# Binding a strand-rich site on an invasion associated locus B protein

An exposed β-strand poses a mixed chemical problem. Its backbone offers hydrogen bonds, its nonpolar side chains offer packing, and nearby polar groups must trade water for a suitable partner. Here a 91-residue minibinder meets such a surface on an invasion associated locus B family protein from Psychrosphaera haliotis.

Target sequence: MKYTFITPLLIAILTFSNFAFASNQANDSQPRGFGNWQLICDKKPCFINQSLIASNGKKSGIVGSLNITRIQNDRTMLTIKLSKNALQSAGIGIKVDNHKDTRVKILGCDAKVCQTNVLVDEQLQSEFESGRALRIVYFDNNTKKQVTLPFTLNGYSEAFKAMN

Starting binder: SDEEPVKEFIRQLENNKSKLSTEALKSLLKFFKKRLERKNVPSDDPADPDIDDISDLLDDNFHIFSISPFLSPKSRKKIIKKIEELIKEKQ

Predicted complex (target, then binder):
Amino acid sequence: MKYTFITPLLIAILTFSNFAFASNQANDSQPRGFGNWQLICDKKPCFINQSLIASNGKKSGIVGSLNITRIQNDRTMLTIKLSKNALQSAGIGIKVDNHKDTRVKILGCDAKVCQTNVLVDEQLQSEFESGRALRIVYFDNNTKKQVTLPFTLNGYSEAFKAMN
Amino acid sequence: SDEEPVKEFIRQLENNKSKLSTEALKSLLKFFKKRLERKNVPSDDPADPDIDDISDLLDDNFHIFSISPFLSPKSRKKIIKKIEELIKEKQ
């Protein structure tokens, strides 16, 4: 009955069923953190993100970003963004813990960024939800050295659930 | 709320403070001060992070931290205060 249980606690019911209705929804434009992952819902659909900053005493900067979003047909996409100086012909390595490496092509590079999109199949999603380390590997075209971006999966499962 | 990303980044700073030189902390401070100057105007594509040119970083011994690029100005000020505190502790 709509009248009976809505009137006195209309906002608090979802907050109290998980503490969170009003408090969780009051700042939809703000990130919600889950370990090292952040849920971003400024616009729908939401996505989850982890970014890395590096620092060496001369400079600091964002060196990599992962976005997870839902796309049509109940699929999940990983967008990998990294240095504009990535060697495009070498592609990108994706390694979860000690599982088999996955190699993907760089879709393109512009003046700011190289990036690619990866469909997250059931196997990869299972590895993300149960894993600890997500290493993204590329080669720098200027130095010719391998670069490993050490993302973590701490909080991924919770962030992914909150996104859906 | 962006409280959890702020706590997580501050934990990373505390856990690594003995390894971070004053120069690395000053570099982080400059980064966050510059990000505060960019205001809170959301980009049209919030999933389009600014990836910095990192060629110089790759030749040095560097430290890497997880960060939220979507922090509010209040949260960025909190991080700036923490970095300034750590710099002062090393002096």
């Amino acid at each position: 009955m709509k009248y009976t249980f809505i009137t006195p606690l209309l906002i608090a019911i979802l907050t109290f069923s998980n503490f969170a209705f009003a408090s969780n929804q009051a700042n939809d434009s703000q990130p919600r953190g889950f370990g090292n992952w952040q849920l971003i819902c400024d616009k729908k659909p939401c996505f989850i993100n982890q970014s890395l900053i590096a620092s060496n005493g001369k400079k600091s900067g964002i060196v990599g970003s992962l976005n997870i979003t839902r796309i049509q047909n109940d699929r999940t996409m990983l967008t990998i963004k990294l240095s504009k100086n990535a060697l495009q012909s070498a592609g990108i390595g994706i390694k979860v813990d000690n599982h088999k490496d996955t190699r993907v092509k760089i879709l393109g590079c512009d003046a700011k960024v190289c990036q690619t999109n990866v469909l997250v199949d059931e196997q990869l999603q299972s590895e993300f939800e149960s894993g600890r380390a997500l290493r993204i590997v590329y080669f720098d075209n200027n130095t010719k050295k391998q670069v490993t971006l050490p993302f973590t999966l701490n909080g991924y499962s919770e962030a992914f659930k909150a996104m859906n | 709320s962006d409280e959890e990303p702020v706590k997580e980044f501050i934990r990373q700073l505390e856990n690594n403070k003995s390894k971070l030189s004053t120069e690395a902390l000053k570099s982080l401070l400059k980064f966050f001060k510059k990000r505060l100057e960019r205001k809170n105007v959301p980009s049209d594509d919030p999933a389009d992070p600014d990836i910095d040119d990192i060629s110089d970083l790759l030749d040095d011994n560097f430290h890497i931290f997880s960060i939220s690029p979507f922090l509010s100005p209040k949260s960025r000020k909190k991080i700036i205060k923490k970095i300034e505190e750590l710099i002062k502790e090393k002096q």

All structures and binding effects here are computed predictions, and none is a laboratory measurement. Every mutation is in the binder, and each design is made from and compared with the working design, the best one so far.

## Design 1

Is binding predicted to get worse or better with L28I, A47N and I64V? Worse, most likely.

In the binder's second helix, Ile28 loses the packing that leucine makes on target Ile53. In its long loop, Asn47 gives up alanine's contacts with target Phe47 and Asn67. On its strand, the shorter Val64 no longer reaches target Ala54. The losses may add up, but none is tested alone.

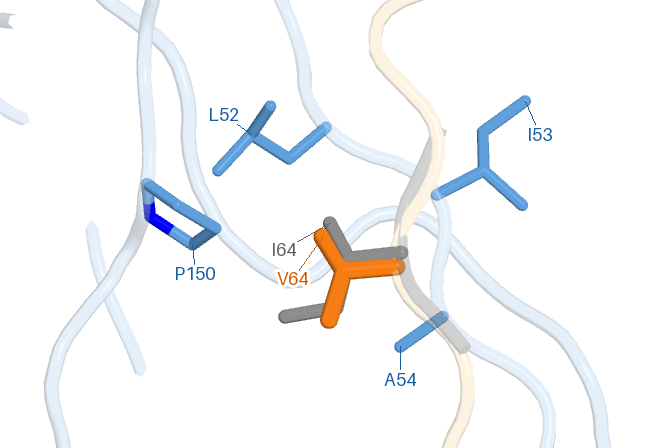
I64V beside target Leu52, Ile53, Ala54 and Pro150, with the old side chain gray, the new one orange and target residues blue. Each close-up shows one of several predicted models, with close polar atoms joined by dashes; the description keeps to bonds found in a majority of the models.

## Design 2

In which direction do F31H, D56G and F62Q push predicted binding? Nowhere much; the working design stays.

Binder Phe31, in the second helix, covers target Ile53, Ser60, Gly61 and Ile62, while histidine keeps only Ile53. In the binder's loop, Gly56 drops a salt bridge to target Lys59, and Gln62 still rests on target Asn56. New packing from binder Phe9 onto target Ile53 may compensate.

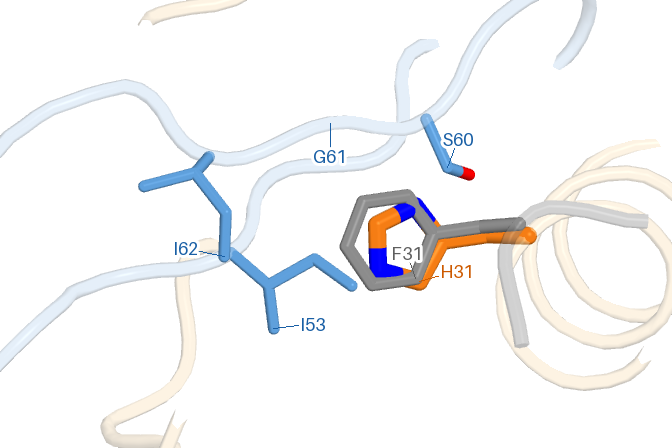
F31H with target Ile53, Ser60, Gly61 and Ile62.

## Design 3

Do S1Q and S68Y reduce the binder's predicted affinity? Yes, they reduce it sharply.

Binder Ser1 only grazes the target, whereas Ser68, just past the binder's strand, sits against target Gln38. A bulky tyrosine may not fit there. The variant has no reliable modelled placement, however, so contacts cannot confirm this.

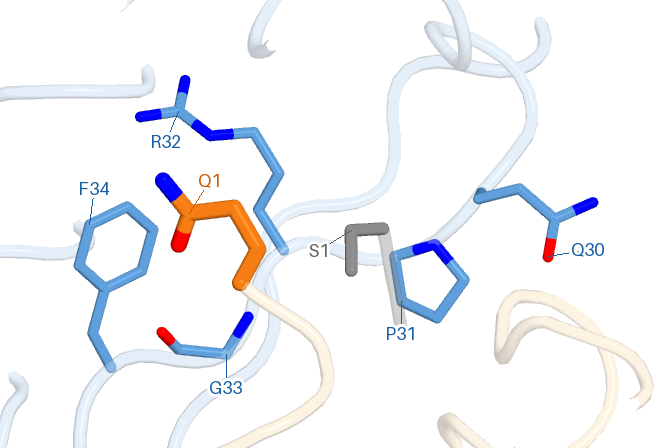
S1Q near target Gln30 to Phe34, with the variant laid onto the earlier design's pose.

## Design 4

Would you expect D60M and F65S to destabilise the complex? Yes, it is likely to be much less stable.

Binder Asp60, in the loop, hydrogen-bonds to target Asn56 and pairs with target Lys58. Methionine trades these for packing on target Ala54 and Val63. On the binder's strand, Ser65 keeps the backbone hydrogen bond to target Ile53 but loses phenylalanine's packing on it. Either loss could matter.

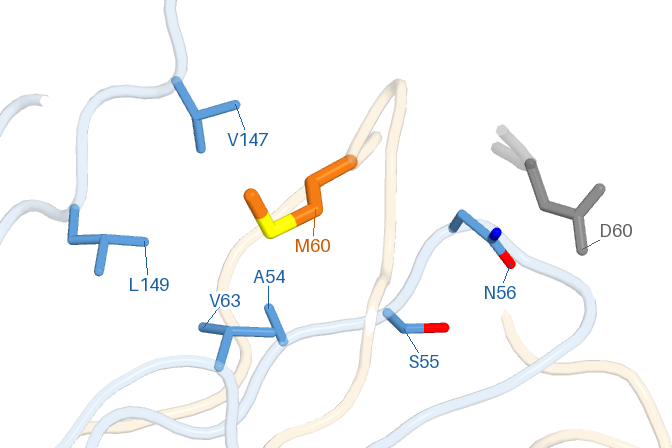
D60M with target Ala54, Asn56, Val63 and their neighbours, the old binder laid onto the new pose.

## Design 5

Consider I54V and I64A. Do they raise, lower or preserve predicted binding? They roughly preserve it, and neither is kept.

Binder Val54, in the loop, stays on target Val63 and exchanges target Ser83 for Gly61. Binder Ala64 leaves target Leu52 and Ala54, retaining Pro150. Since so small a side chain is tolerated, I64V looks an unlikely cause of the decline in design 1.

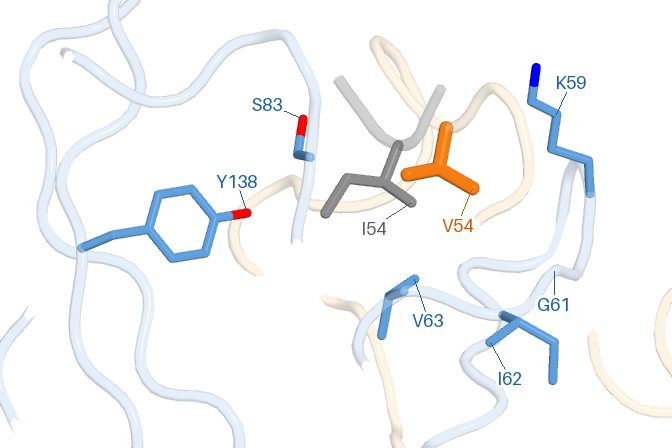
I54V among target Gly61, Val63, Ser83 and nearby residues.

## Design 6

Should binding get worse or better with L28E, A47L and I64V? Worse, most likely.

Binder Glu28 loses leucine's packing on target Ile53, Leu47 finds no lasting partner, and Val64 again misses target Ala54. Polar and nonpolar replacements at binder position 47 both lose target Phe47, which suggests that small size matters there. Position 28 may need leucine's shape, but these two positions only ever change together.

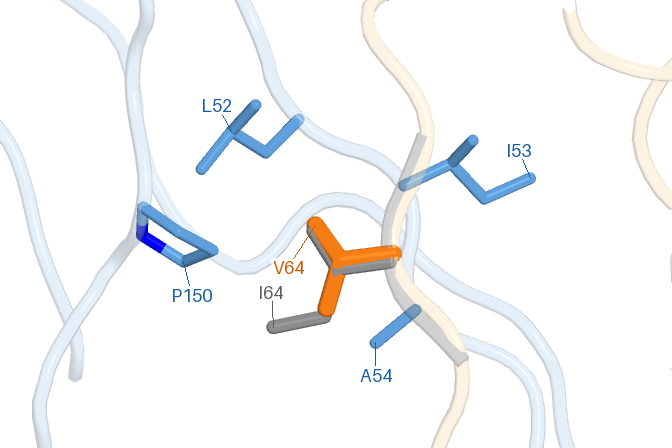
I64V against target Leu52, Ile53, Ala54 and Pro150.

## Design 7

Which way do F31N, D50V and D52F push predicted binding? Downward.

Binder Asn31 replaces broad ring packing with hydrogen bonds to target Ser60. In the binder's loop, Val50 gains contact with target Lys112, while Phe52 keeps its backbone bond to target Ile62 but loses aspartate's side-chain bond. Given histidine's tolerance at position 31, a flat ring may be what that spot needs, although the loop mutations could also be responsible.

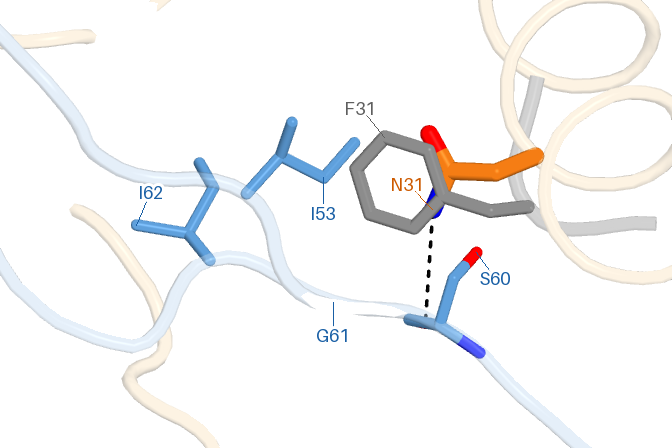
F31N beside target Ile53, Ser60, Gly61 and Ile62.

## Design 8

Do E4Q, L57M and L58P reduce predicted affinity? No, they leave it about as is, and the working design stands.

Gln4, in the binder's first helix, packs on target Gly33 as glutamate does. In the binder's loop, Met57 moves from target Asn56 and Lys59 to Val63, Val147 and Leu149, while Pro58 leaves target Val147 for Ala54 and Asn56. The neighbours roughly swap roles, suggesting an adaptable loop.

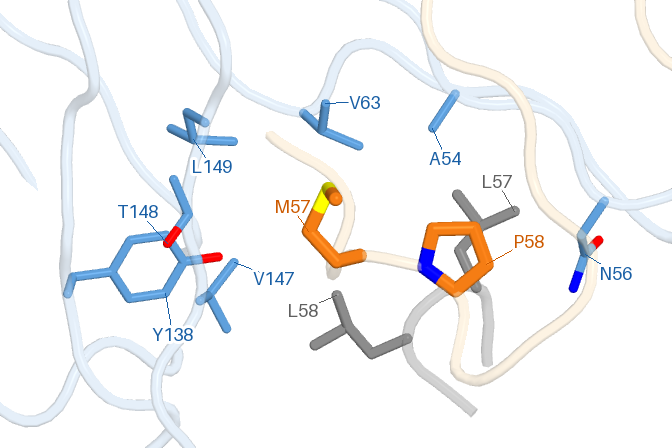
L57M and L58P near target Ala54, Asn56, Val63, Val147 and Leu149, the old binder laid onto the new pose.

## Design 9

Would you expect F62V and F70Y to destabilise the complex? No, it is likely stabilised, and this becomes the working design.

Just before the binder's strand, Val62 keeps phenylalanine's contact with target Asn56 and adds Ala54. Beyond the strand, Tyr70 retains the ring packing on target Ile40, Phe47 and Asn49 and also reaches Pro31. A closer fit at either end could explain the gain.

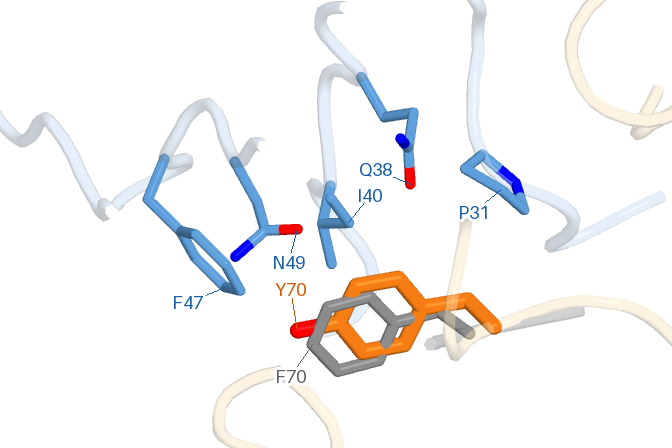
F70Y with target Pro31, Gln38, Ile40, Phe47 and Asn49.

## Design 10

Consider S27Q, D53N and Y70F. Is predicted binding raised, lowered or preserved? It is about preserved, so none is carried forward.

Gln27, in the binder's second helix, lies along target Gly57 to Lys59 but loses serine's side-chain hydrogen bonds. Binder Asn53, in the loop, gives up a salt bridge to target Lys84 and a hydrogen bond to Asn85. Binder Phe70 touches target Pro31 and Gln38, leaving Ile40, Phe47 and Asn49. The tyrosine hydroxyl seems dispensable, unless the other mutations mask its loss.

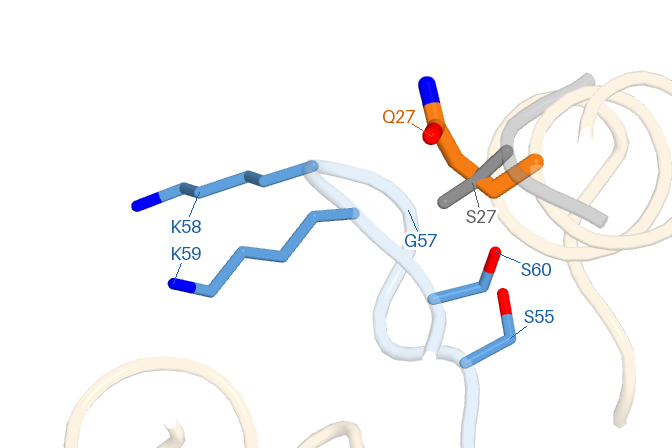
S27Q alongside target Ser55 and Gly57 to Ser60.

## Design 11

Does modelled binding get worse or better with D53N and S66D? Most likely neither, and the working design is unchanged.

Binder Asn53 again loses the salt bridge to target Lys84, so that pairing appears optional. On the binder's strand, Asp66 hydrogen-bonds to the side chain of target Asn36 instead of its backbone and leaves Gln50. A new salt bridge from binder Asp45 to target Lys81 may offset these losses.

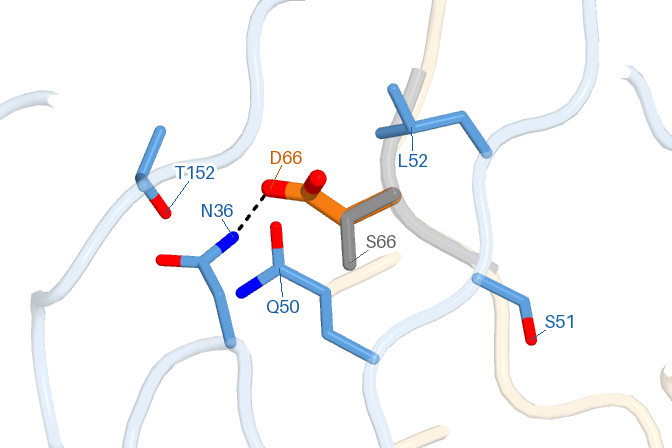
S66D near target Asn36, Gln50, Ser51, Leu52 and Thr152.

## Design 12

In which direction do L57Q, L58Y and F65E push computed binding? Steeply downward.

Binder Gln57 keeps only packing on target Asn56, losing Lys59 and a backbone bond. Tyr58 stays on target Val147 and adds Val63 and Met1. Glu65 retains the backbone bond to target Ile53 but loses the packing. As in design 4, a polar residue at binder position 65 accompanies a large predicted drop. This implicates the phenylalanine without isolating it.

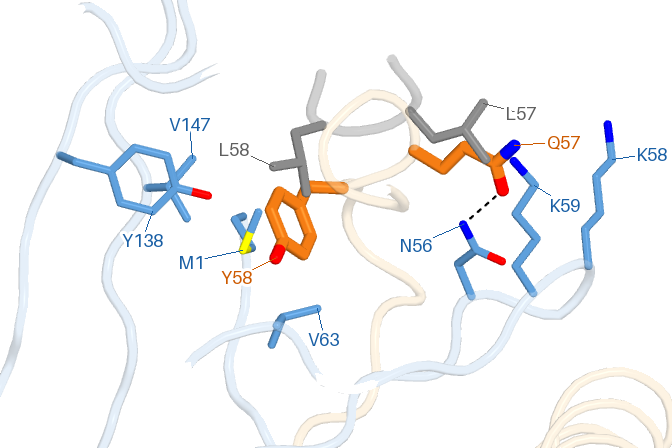
L58Y and L57Q with target Met1, Asn56, Lys59, Val63, Val147 and nearby residues.

## Design 13

Do E8D and I51T reduce predicted affinity? No, it stays about level, and neither is adopted.

In the binder's first helix, the shorter Asp8 loses glutamate's hydrogen bond to target Asn36. In its loop, Ile51 nestles among target Val63, Gly64, Lys81, Leu82 and Val113, whereas threonine touches only Gly61. The loop seems to compensate by rearranging, as binder Asp44 gains hydrogen bonds to target Asn49 and Asn67.

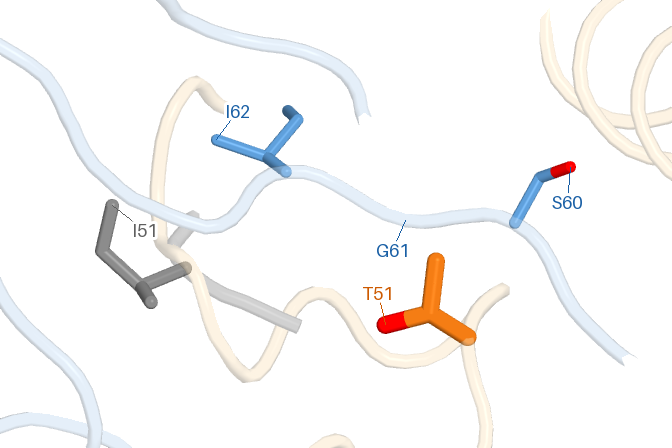
I51T near target Ser60, Gly61 and Ile62, with the old binder laid onto the new pose.

## Design 14

Would you expect E8Y and A24Y to destabilise the complex? Yes, it is likely destabilised.

Binder Tyr8 packs on target Gly35 and Asn36 but forfeits the hydrogen bond to Asn36. In the second helix, Tyr24 replaces alanine's backbone bond to target Ser55 with packing on Ser55 and Asn56. Design 13 tolerates losing the Asn36 bond, so bulk at these polar spots is the more plausible cause.

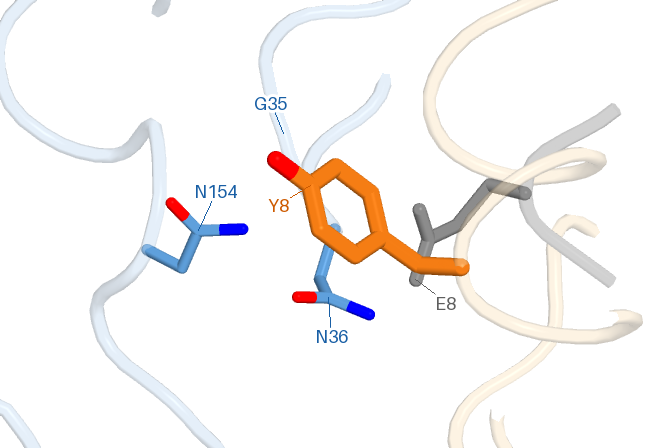
E8Y with target Gly35, Asn36 and Asn154.

## Design 15

Consider S1D, E8N and L58N. Do they raise, lower or preserve predicted binding? They raise it, and all three enter the working design.

Binder Asp1 loses serine's backbone bond to target Asp28 and has no steady partner. Asn8 hydrogen-bonds to both target Asn36 and the backbone of Gly35; unlike a carboxylate, its amide can donate as well as accept. Asn58 bonds to the backbone of target Gln146, while binder Leu57 takes over the packing on target Val147 and adds Val63. Polar bonds gained with that packing preserved may explain the improvement.

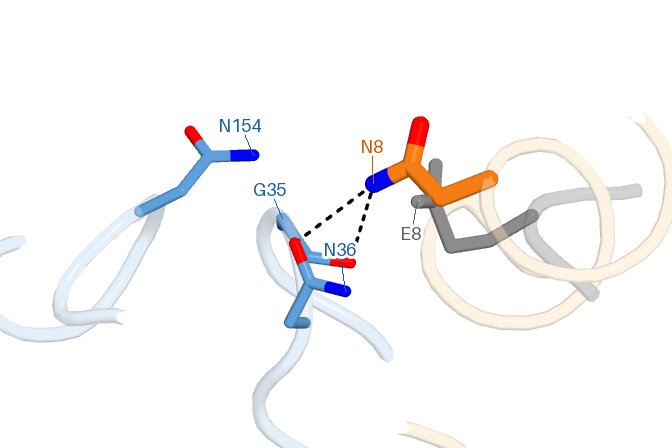
E8N with target Gly35, Asn36 and Asn154.

## Design 16

Is binding expected to get worse or better with S27A, F31R and L71R? Worse, most likely.

Binder Ala27 lacks the hydroxyl that bonds to target Ser60, though its backbone makes a bond there. Arg31 touches only target Gly61, abandoning Ile53, Ser60 and Ile62. Arg71, like the loop leucine it replaces, contributes little contact. The result again fits a preference for a ring at binder position 31.

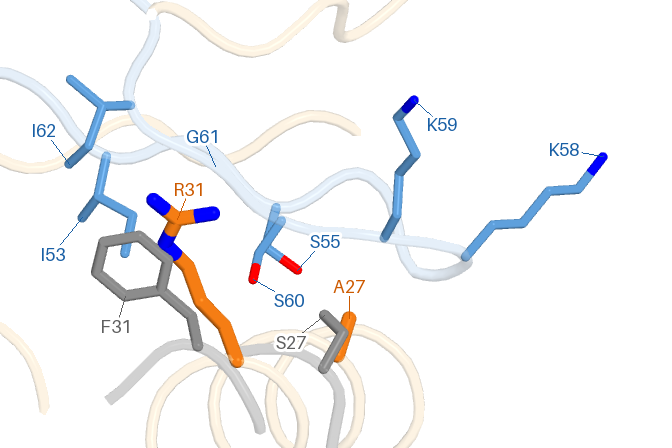
S27A and F31R near target Ile53, Ser55 and Lys58 to Ile62.

## What this target wants

The best design overall is design 15, which carries S1D, E8N, L58N, F62V and F70Y and is predicted to bind better than the start, with a confidently modelled interface.

Final binder: DDEEPVKNFIRQLENNKSKLSTEALKSLLKFFKKRLERKNVPSDDPADPDIDDISDLNDDNVHIFSISPYLSPKSRKKIIKKIEELIKEKQ

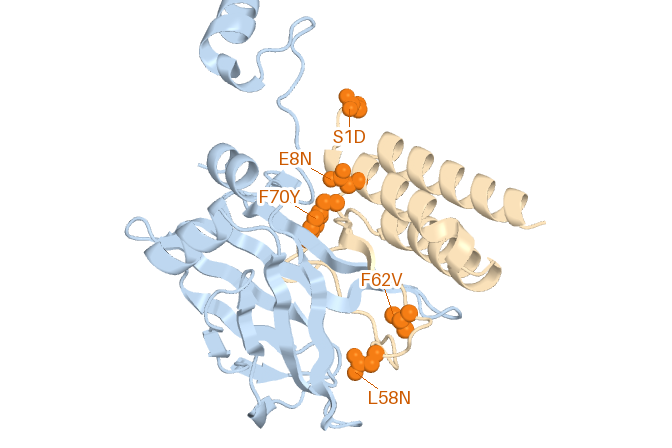
The whole final complex, with the target pale blue, the binder pale orange and side chains that differ from the start as orange spheres.

The predictions favor a binder strand whose His63, Phe65 and Ile67 pair through their backbones with target Ser55, Ile53 and Ser51. Around target Ile53 they favor nonpolar cover from binder Leu28 and a ring at position 31. They also favor keeping binder Phe65, though its packing on target Ile53 is absent from the final model, so contacts do not fully explain that preference.

Further out, the favored binder has small residues at positions 24, 47 and 68, valine at 62 and an aromatic ring at 70. Asparagines at 8 and 58 bond to the target's backbone, while Leu57 covers target Val63 and Val147. Binder positions 51, 53, 54, 56, 64 and 66 appear more forgiving.

Because mutations always come in groups, these preferences remain inferences. The predictions favor avoiding polar replacements at binder position 65, loss of the ring at 31, combined replacement of Leu28 and Ala47, and bulky tyrosines at 8, 24 and 68.